# A minibinder and its interface with TsaE

The target was the bacterial tRNA threonylcarbamoyladenosine biosynthesis protein TsaE.

Target sequence: MTHQTNSVEETQNFAQNLAKKYTQGGIIALIGPLGSGKTAFTQGFAQGLDIKNKLLSPTFVLMRQYKIPHNPKGLLYHIDLYRLENTQQITGLGLEEIFANPHNIILIEWADKLGSLLPKQAAKITFRTVNVTKREITVISRP

Starting binder sequence: DIMEELEEFIDNLYPGNAVIFLFEGHIFKIIKLDSGKILLRVIYKAVPPEEFSKEVRQLIENIKKYAEENYGFDKVEYDEN

Structure prediction before any mutation:
Amino acid sequence: MTHQTNSVEETQNFAQNLAKKYTQGGIIALIGPLGSGKTAFTQGFAQGLDIKNKLLSPTFVLMRQYKIPHNPKGLLYHIDLYRLENTQQITGLGLEEIFANPHNIILIEWADKLGSLLPKQAAKITFRTVNVTKREITVISRP
Amino acid sequence: DIMEELEEFIDNLYPGNAVIFLFEGHIFKIIKLDSGKILLRVIYKAVPPEEFSKEVRQLIENIKKYAEENYGFDKVEYDEN
């Protein structure tokens, strides 16, 4: 399913509504180049979970964890693998345990770096820049 | 300056939240505990702790001092790779 947005606010609203489907857990790979709308999406998604924190990440930050107000069994993980240097560092992140808890909500940028470590059930959301203000967002969920 | 950015992250952490970051091949986790105290974990080591660079040792010390002065500091934990 493909959706177009014409502003940061529209992207955030789309993400906010989509988050309602994941309140009790899910794994989402965010795919797209820098500036394609991933940051706006993650902020809107977190707002849809009633998370008040800003989800800005400098490139040296690999992961942030957040309590989810209405899901005490899991955490929101915002993972950005842009600066990941080698596969040995992946084991240090504890991803197997994070993925194993079905109540965790997991947003992963640059998920291609995980290869086969990315669970097959992960939803994929692709982002494309159409012009200065317009983005195209495609959601591919696993059946 | 990584420490100025880390201070901002620590200040913006809510209790129970954490940030995980990369420095000189090592992976660190800063956790603001429910008490408000800061816990530092070294969750992946590129070299054994006795071989840490001056810069890594100074970063750990700077995080500890900042936490002690502003929030309370729990401990540094070294996970097994």

All structures here were modelled, and the effects on binding are estimates that no experiment has tested.

## The paired strands and their neighbours

The first trial put methionine in place of the binder's Ile20, and predicted affinity stayed about level. Either residue touched TsaE's Met63 and formed backbone hydrogen bonds with its Leu62 and Met63. Such bonds paired the binder's first strand with a target strand, and a longer, more flexible side chain apparently added nothing. The starting design remained the parent, the best version so far and the basis for the next change.

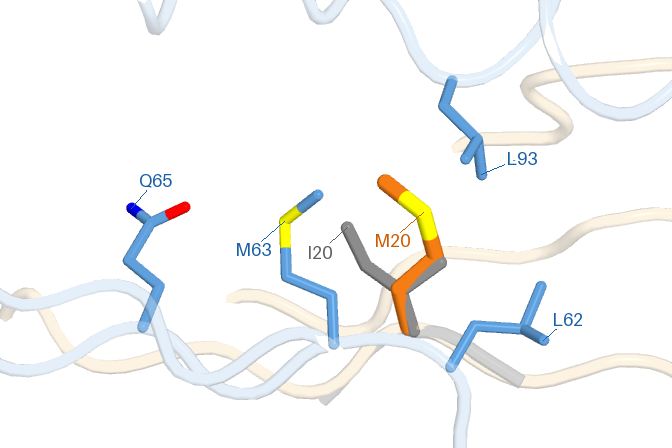
Methionine (orange) in place of Ile20 (gray), with target residues Leu62, Met63, Gln65 and Leu93 in blue. Dashes in these pictures mark polar contacts in a single prediction; the text counts only contacts that most of the models share.

Glutamate in place of Asn17, on the same binder strand, made a better predicted binder. Like asparagine, it lay against the target's Tyr66 and hydrogen-bonded to the backbone of Lys67, but it also reached Gln65. The extra length, or a negative charge near that lysine, may have outweighed contacts lost elsewhere. Glu17 was carried forward.

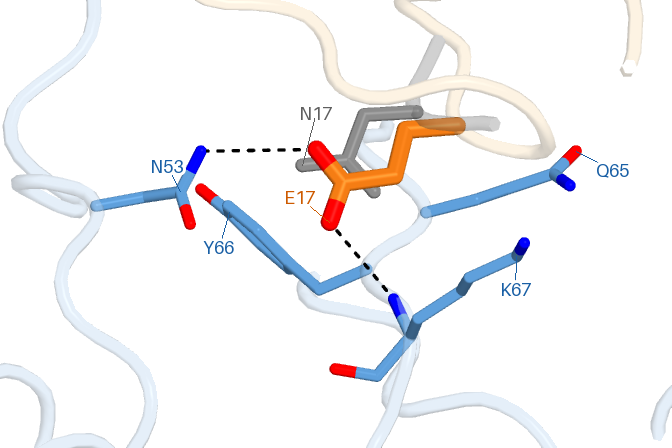
Glutamate in place of Asn17, with TsaE's Asn53, Gln65, Tyr66 and Lys67.

With serine in place of Ala18, the modelled interaction hardly changed. Serine kept the backbone pairing with TsaE's Gln65 and added a side-chain hydrogen bond to it, while the binder's Glu17 and Lys29 lost touch with that glutamine. Gain and loss may have cancelled, and the parent kept alanine.

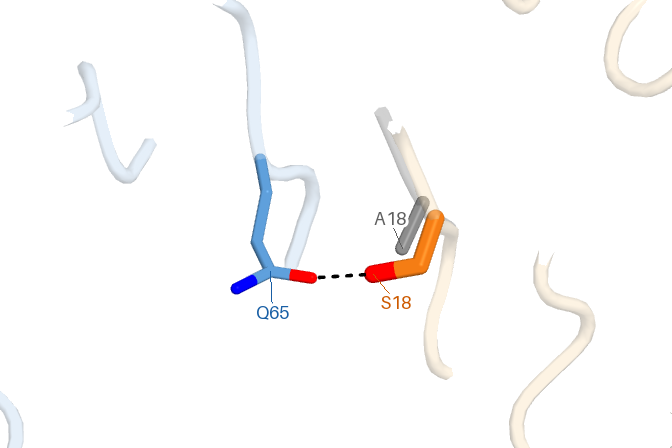
Serine in place of Ala18, with TsaE's Gln65.

Methionine in place of Val19 made little predicted difference and was not kept. Valine had touched the target's Val61 and Arg64, whereas methionine met only Val61. Their shared nonpolar contact was perhaps the part that mattered.

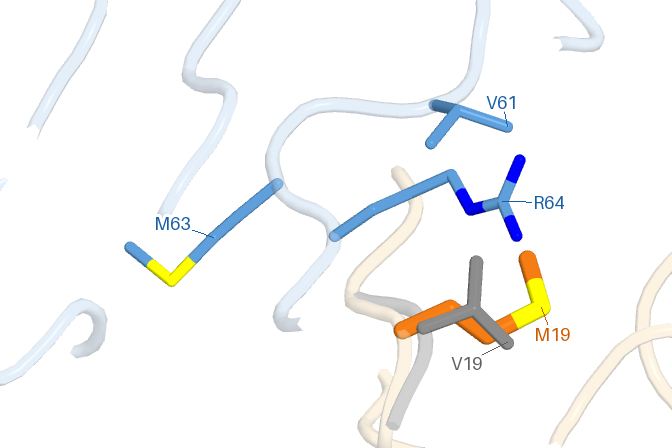
Methionine in place of Val19, with TsaE's Val61, Met63 and Arg64.

On the binder's second strand, tyrosine in place of Lys29 left predicted binding much as it was, so lysine stayed. A hydrogen bond to TsaE's Gln65 gave way to one with the backbone of its Leu93, plausibly an even exchange. The backbone bond between binder Leu22 and target Phe60 also disappeared, at no evident net cost.

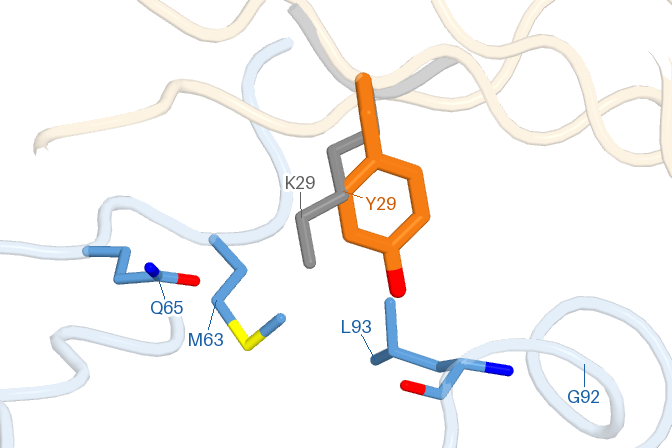
Tyrosine in place of Lys29, with TsaE's Met63, Gln65, Gly92 and Leu93.

Threonine in place of Ile20 raised predicted affinity and joined Glu17 in the parent. Its own contacts, still with the target's Leu62 and Met63, did not explain the gain. Farther along, however, binder Leu22 now touched TsaE's Arg83 and Glu85, and the backbone of binder Gly25 bonded to TsaE's Gln89. A smaller side chain, still branched near the backbone as strands favor, may have let this stretch settle closer.

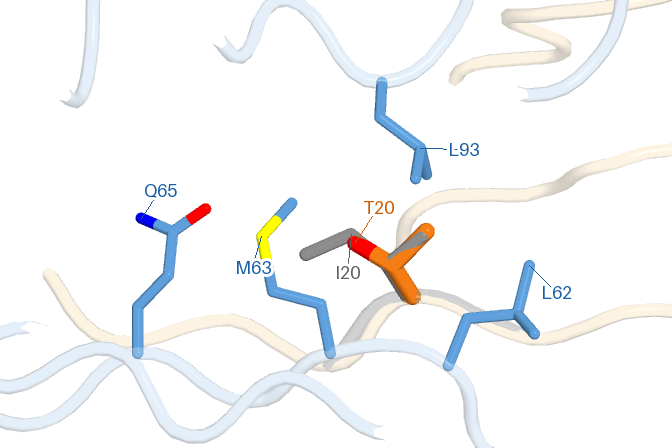
Threonine in place of Ile20, with TsaE's Leu62, Met63, Gln65 and Leu93.

Glutamine in place of Glu17 gave a far poorer predicted binder and was discarded. It stayed against the target's Tyr66 and hydrogen-bonded to Asn53, but let go of Gln65 and the Lys67 backbone. The binder's Pro15 lost its bond to Lys67 too. Glutamine is nearly glutamate's size but neutral, like the original asparagine, so charge rather than length seemed the likelier source of glutamate's advantage.

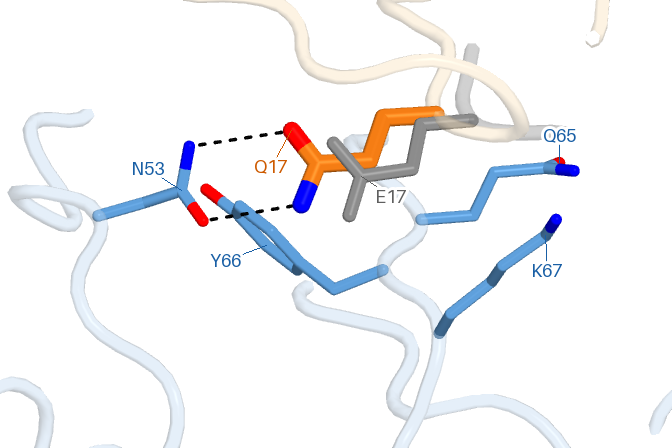
Glutamine in place of Glu17, with TsaE's Asn53, Gln65, Tyr66 and Lys67.

## The patch around TsaE's Leu62 and Gln89

Proline in place of Leu22 was predicted to weaken binding, and leucine stayed. Proline still touched the target's Leu62, but lost Arg83, Glu85 and the backbone bond to Phe60. It has no amide hydrogen to donate and fits poorly into strands. Since the Phe60 bond had vanished harmlessly with Tyr29, the stiffer backbone or reduced side-chain contact probably contributed.

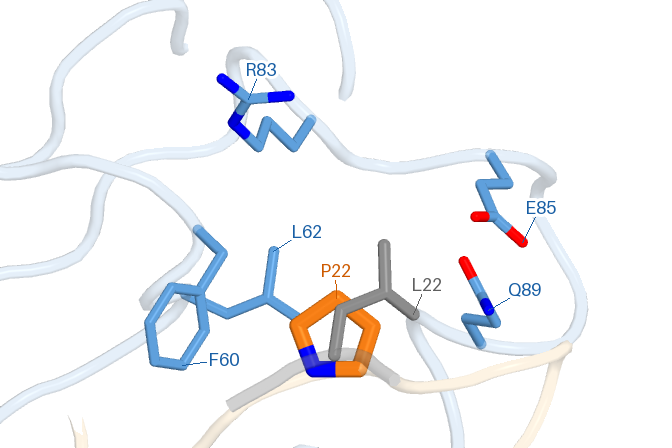
Proline in place of Leu22, with TsaE's Phe60, Leu62, Arg83 and Glu85.

With asparagine in place of Ile27, on the binder's second strand, predicted affinity fell sharply. Isoleucine had nestled between Leu62 on the target's strand and Gln89 and Leu93 in a helical segment. Asparagine only grazed Gly92 and Leu93, and binder Leu22 lost its bond to TsaE's Phe60. A polar amide was presumably a poor partner for the leucines, and the change was dropped.

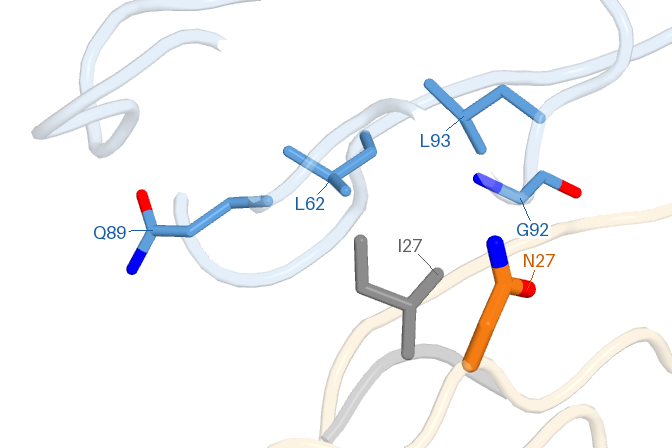
Asparagine in place of Ile27, with TsaE's Leu62, Gln89, Gly92 and Leu93.

Serine in place of Ile27 also made the modelled interaction much weaker. This short, polar side chain merely brushed the target's Gly92 and kept none of isoleucine's contacts, again suggesting a need for nonpolar bulk. The parent was unchanged.

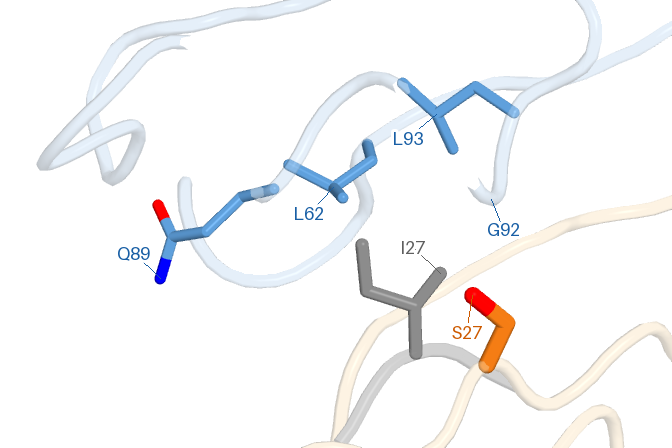
Serine in place of Ile27, with TsaE's Leu62, Gln89, Gly92 and Leu93.

On the binder's third strand, histidine in place of Tyr44 made the design less likely to bind, by the model. Tyrosine had rested against TsaE's Gln88 and Gln89, while histidine found no lasting partner, and the bond from binder Leu22 to target Phe60 was lost. The smaller ring may have fallen short of the helix. Tyrosine was retained.

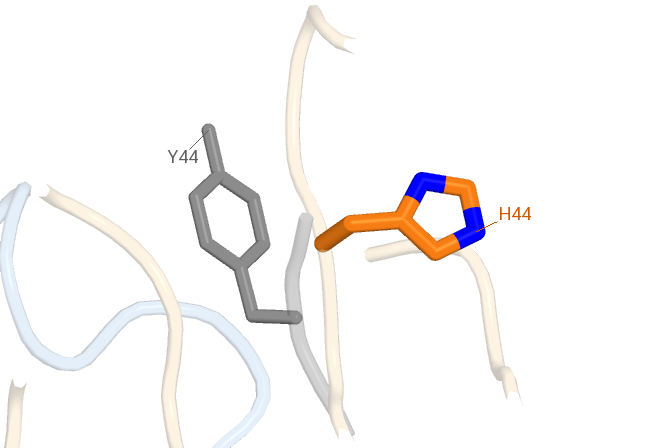
Histidine in place of Tyr44, with the old binder laid onto the new pose and no target residue near enough to draw.

Alanine in place of Ile27 lowered predicted affinity, though less severely than asparagine or serine had. Isoleucine's contacts shrank to a faint touch on the target's Leu93. Together, these variants suggested that losing nonpolar bulk was costly and that introducing a polar group cost more. Ile27 stayed.

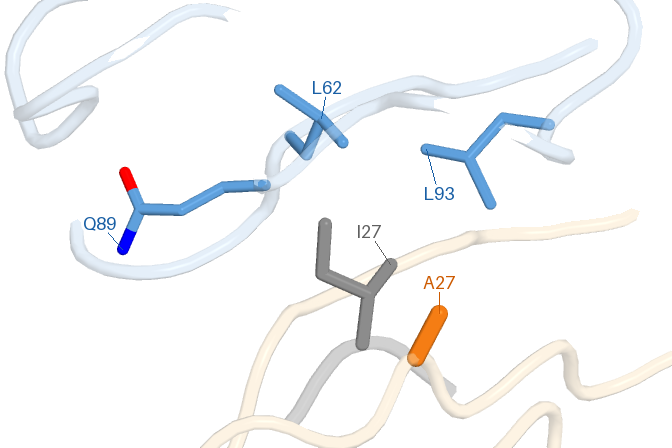
Alanine in place of Ile27, with TsaE's Leu62, Gln89 and Leu93.

## Side chains along the binder's first strand

Glutamate in place of Ala18 produced a poorer predicted binder and was set aside. It preserved alanine's backbone bond and contact with TsaE's Gln65, but the binder's Glu17 and Lys29 disengaged from that residue. Serine had caused those losses without penalty, perhaps because it was small and supplied a hydrogen bond of its own.

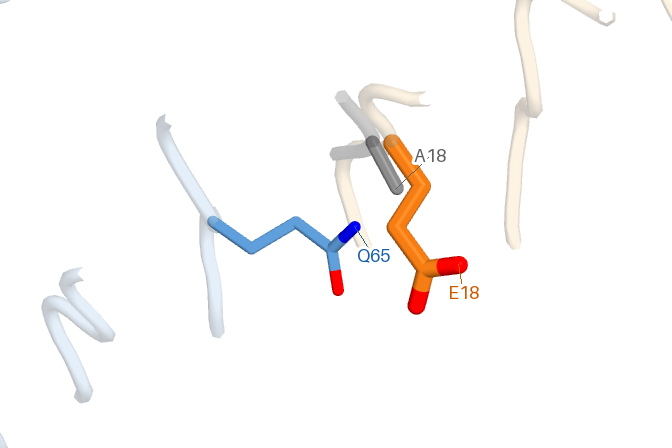
Glutamate in place of Ala18, with TsaE's Gln65.

Arginine in place of Leu22 weakened the modelled interaction, so it was not adopted. It kept the backbone bond to the target's Phe60 and the contact with Leu62, and formed a salt bridge with Glu85, but no longer touched Arg83. Placing a positive charge near that arginine and against a leucine may have cost more than the bridge returned.

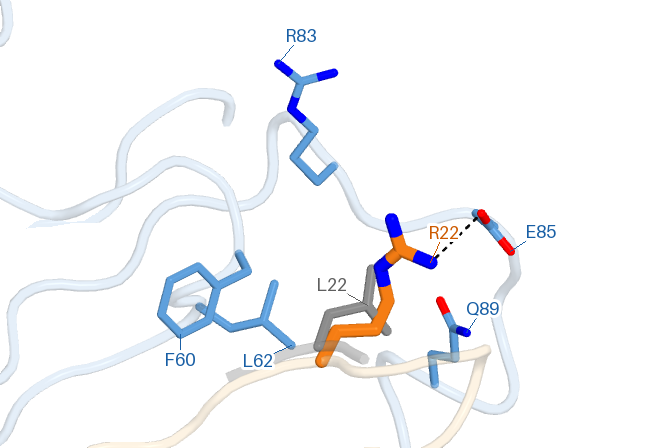
Arginine in place of Leu22, with TsaE's Phe60, Leu62, Arg83 and Glu85.

With valine in place of Ala18, predicted affinity fell, and the parent again kept alanine. Like glutamate, valine held on to TsaE's Gln65 while binder Glu17 and Lys29 lost it, and offered no new hydrogen bond. Similar results from a charged and a nonpolar residue pointed to crowding as the shared problem.

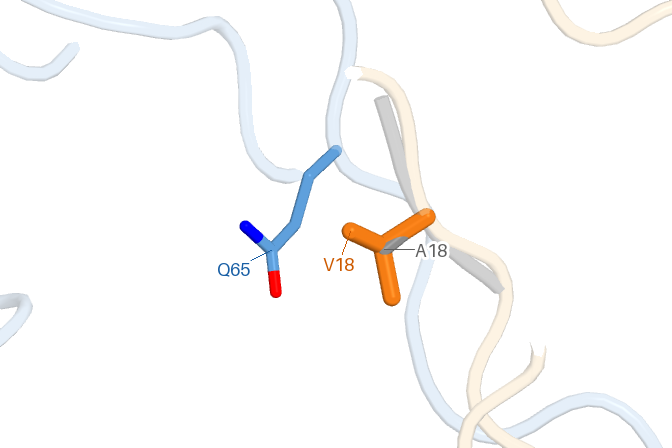
Valine in place of Ala18, with TsaE's Gln65.

## The binder's first helix

Glutamate in place of Phe9 was predicted to strengthen binding, and it entered the parent. Phenylalanine had lain against the target's Ser57, Pro58, Val61 and Arg64. Glutamate touched Leu56, Pro58 and Val61 and made a salt bridge with Arg64, so complementary charge probably suited this spot better than an aromatic ring. Neighbours may also have helped: binder Leu6 met TsaE's Phe60, and binder Asn12 reached its Asn53 and the backbone of Lys54.

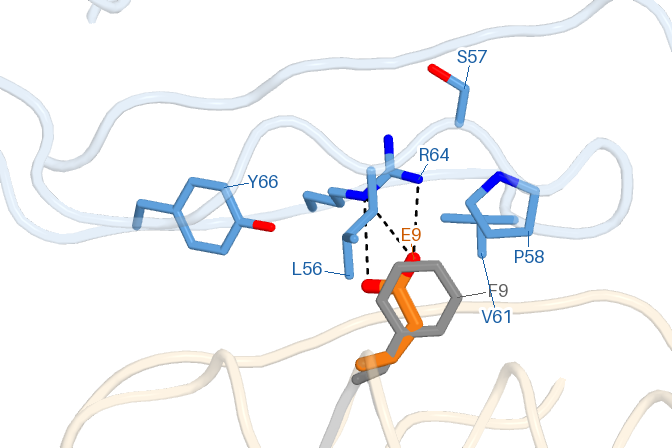
Glutamate in place of Phe9, with TsaE's Leu56, Pro58, Val61 and Arg64.

## From the first strand into the loop

Valine in place of Thr20 left predicted affinity essentially unchanged, and threonine stayed. The backbone bonds to the target's Leu62 and Met63 persisted, as did the contact with Met63. Valine has threonine's shape without its hydroxyl, so the earlier gain over isoleucine likely came from size rather than polarity.

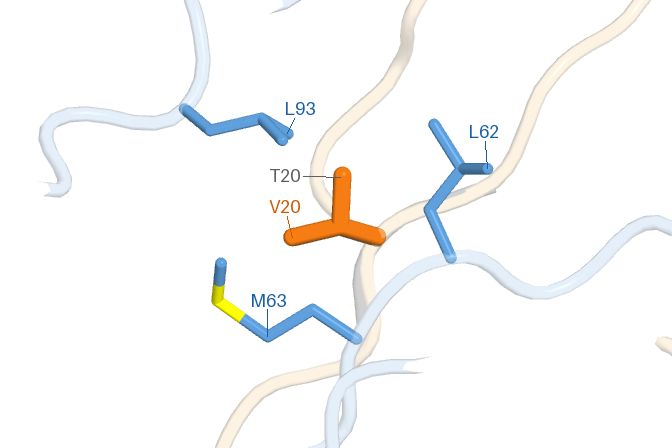
Valine in place of Thr20, with TsaE's Leu62, Met63 and Leu93.

Isoleucine in place of Leu22 gave a comparable predicted binder and was not carried forward. It kept the backbone bond to TsaE's Phe60 and the contact with Leu62, and also leaned against Phe60 and Arg83. Either branched, nonpolar side chain seemed sufficient here.

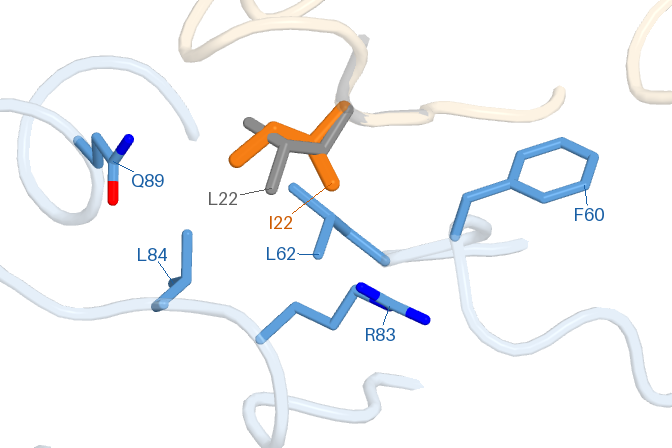
Isoleucine in place of Leu22, with TsaE's Phe60, Leu62 and Arg83.

With asparagine in place of Gly25, in the binder's adjoining loop, the modelled interaction held steady, so glycine remained. Both residues bonded to the target's Gln89 through their backbone, which may explain why adding a side chain mattered so little.

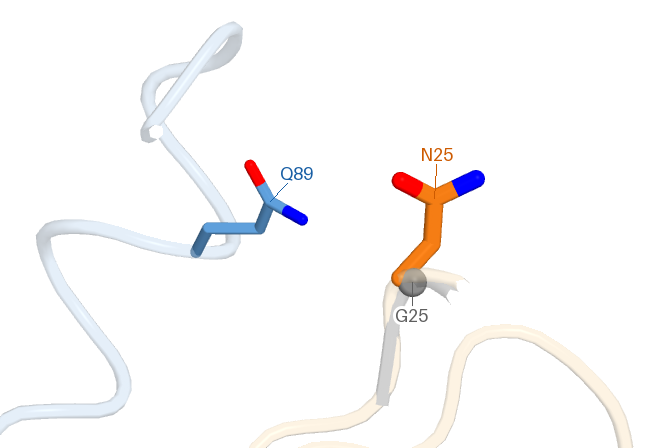
Asparagine in place of Gly25, with TsaE's Gln89.

## The whole interface

The best design carried glutamate in place of Phe9, glutamate in place of Asn17 and threonine in place of Ile20. It was a far better predicted binder than the start, and its interface was modelled with confidence.

Final binder sequence: DIMEELEEEIDNLYPGEAVTFLFEGHIFKIIKLDSGKILLRVIYKAVPPEEFSKEVRQLIENIKKYAEENYGFDKVEYDEN

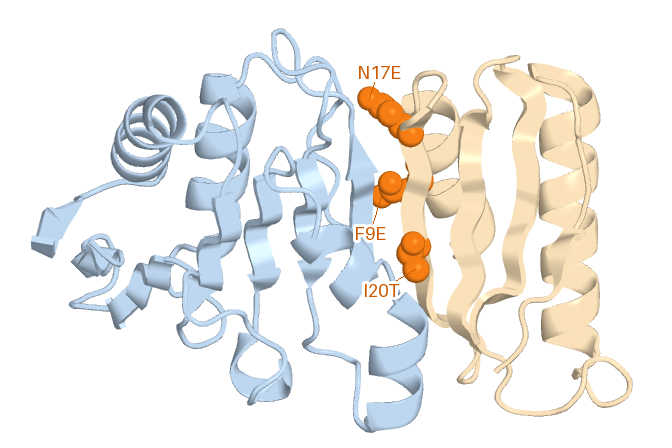
The final complex, with TsaE in pale blue, the binder in pale orange and side chains that differ from the start as orange spheres.

The predictions favored a binder whose residues 18 to 22 paired, backbone to backbone, with TsaE from Phe60 to Gln65. Along that binder strand they preferred alanine or serine at 18, a compact threonine or valine at 20, and leucine or isoleucine at 22. Beside it, they favored a bulky nonpolar residue at 27 against the target's Leu62 and Leu93, and tyrosine at 44 against its Gln88 and Gln89. Glutamate was preferred at 9 and 17, near TsaE's positively charged Arg64 and Lys67 respectively.

By the same predictions, the choices most worth avoiding were a polar residue at 27 and a neutral amide at 17, followed by alanine at 27, larger side chains at 18, proline or arginine at 22, and histidine at 44.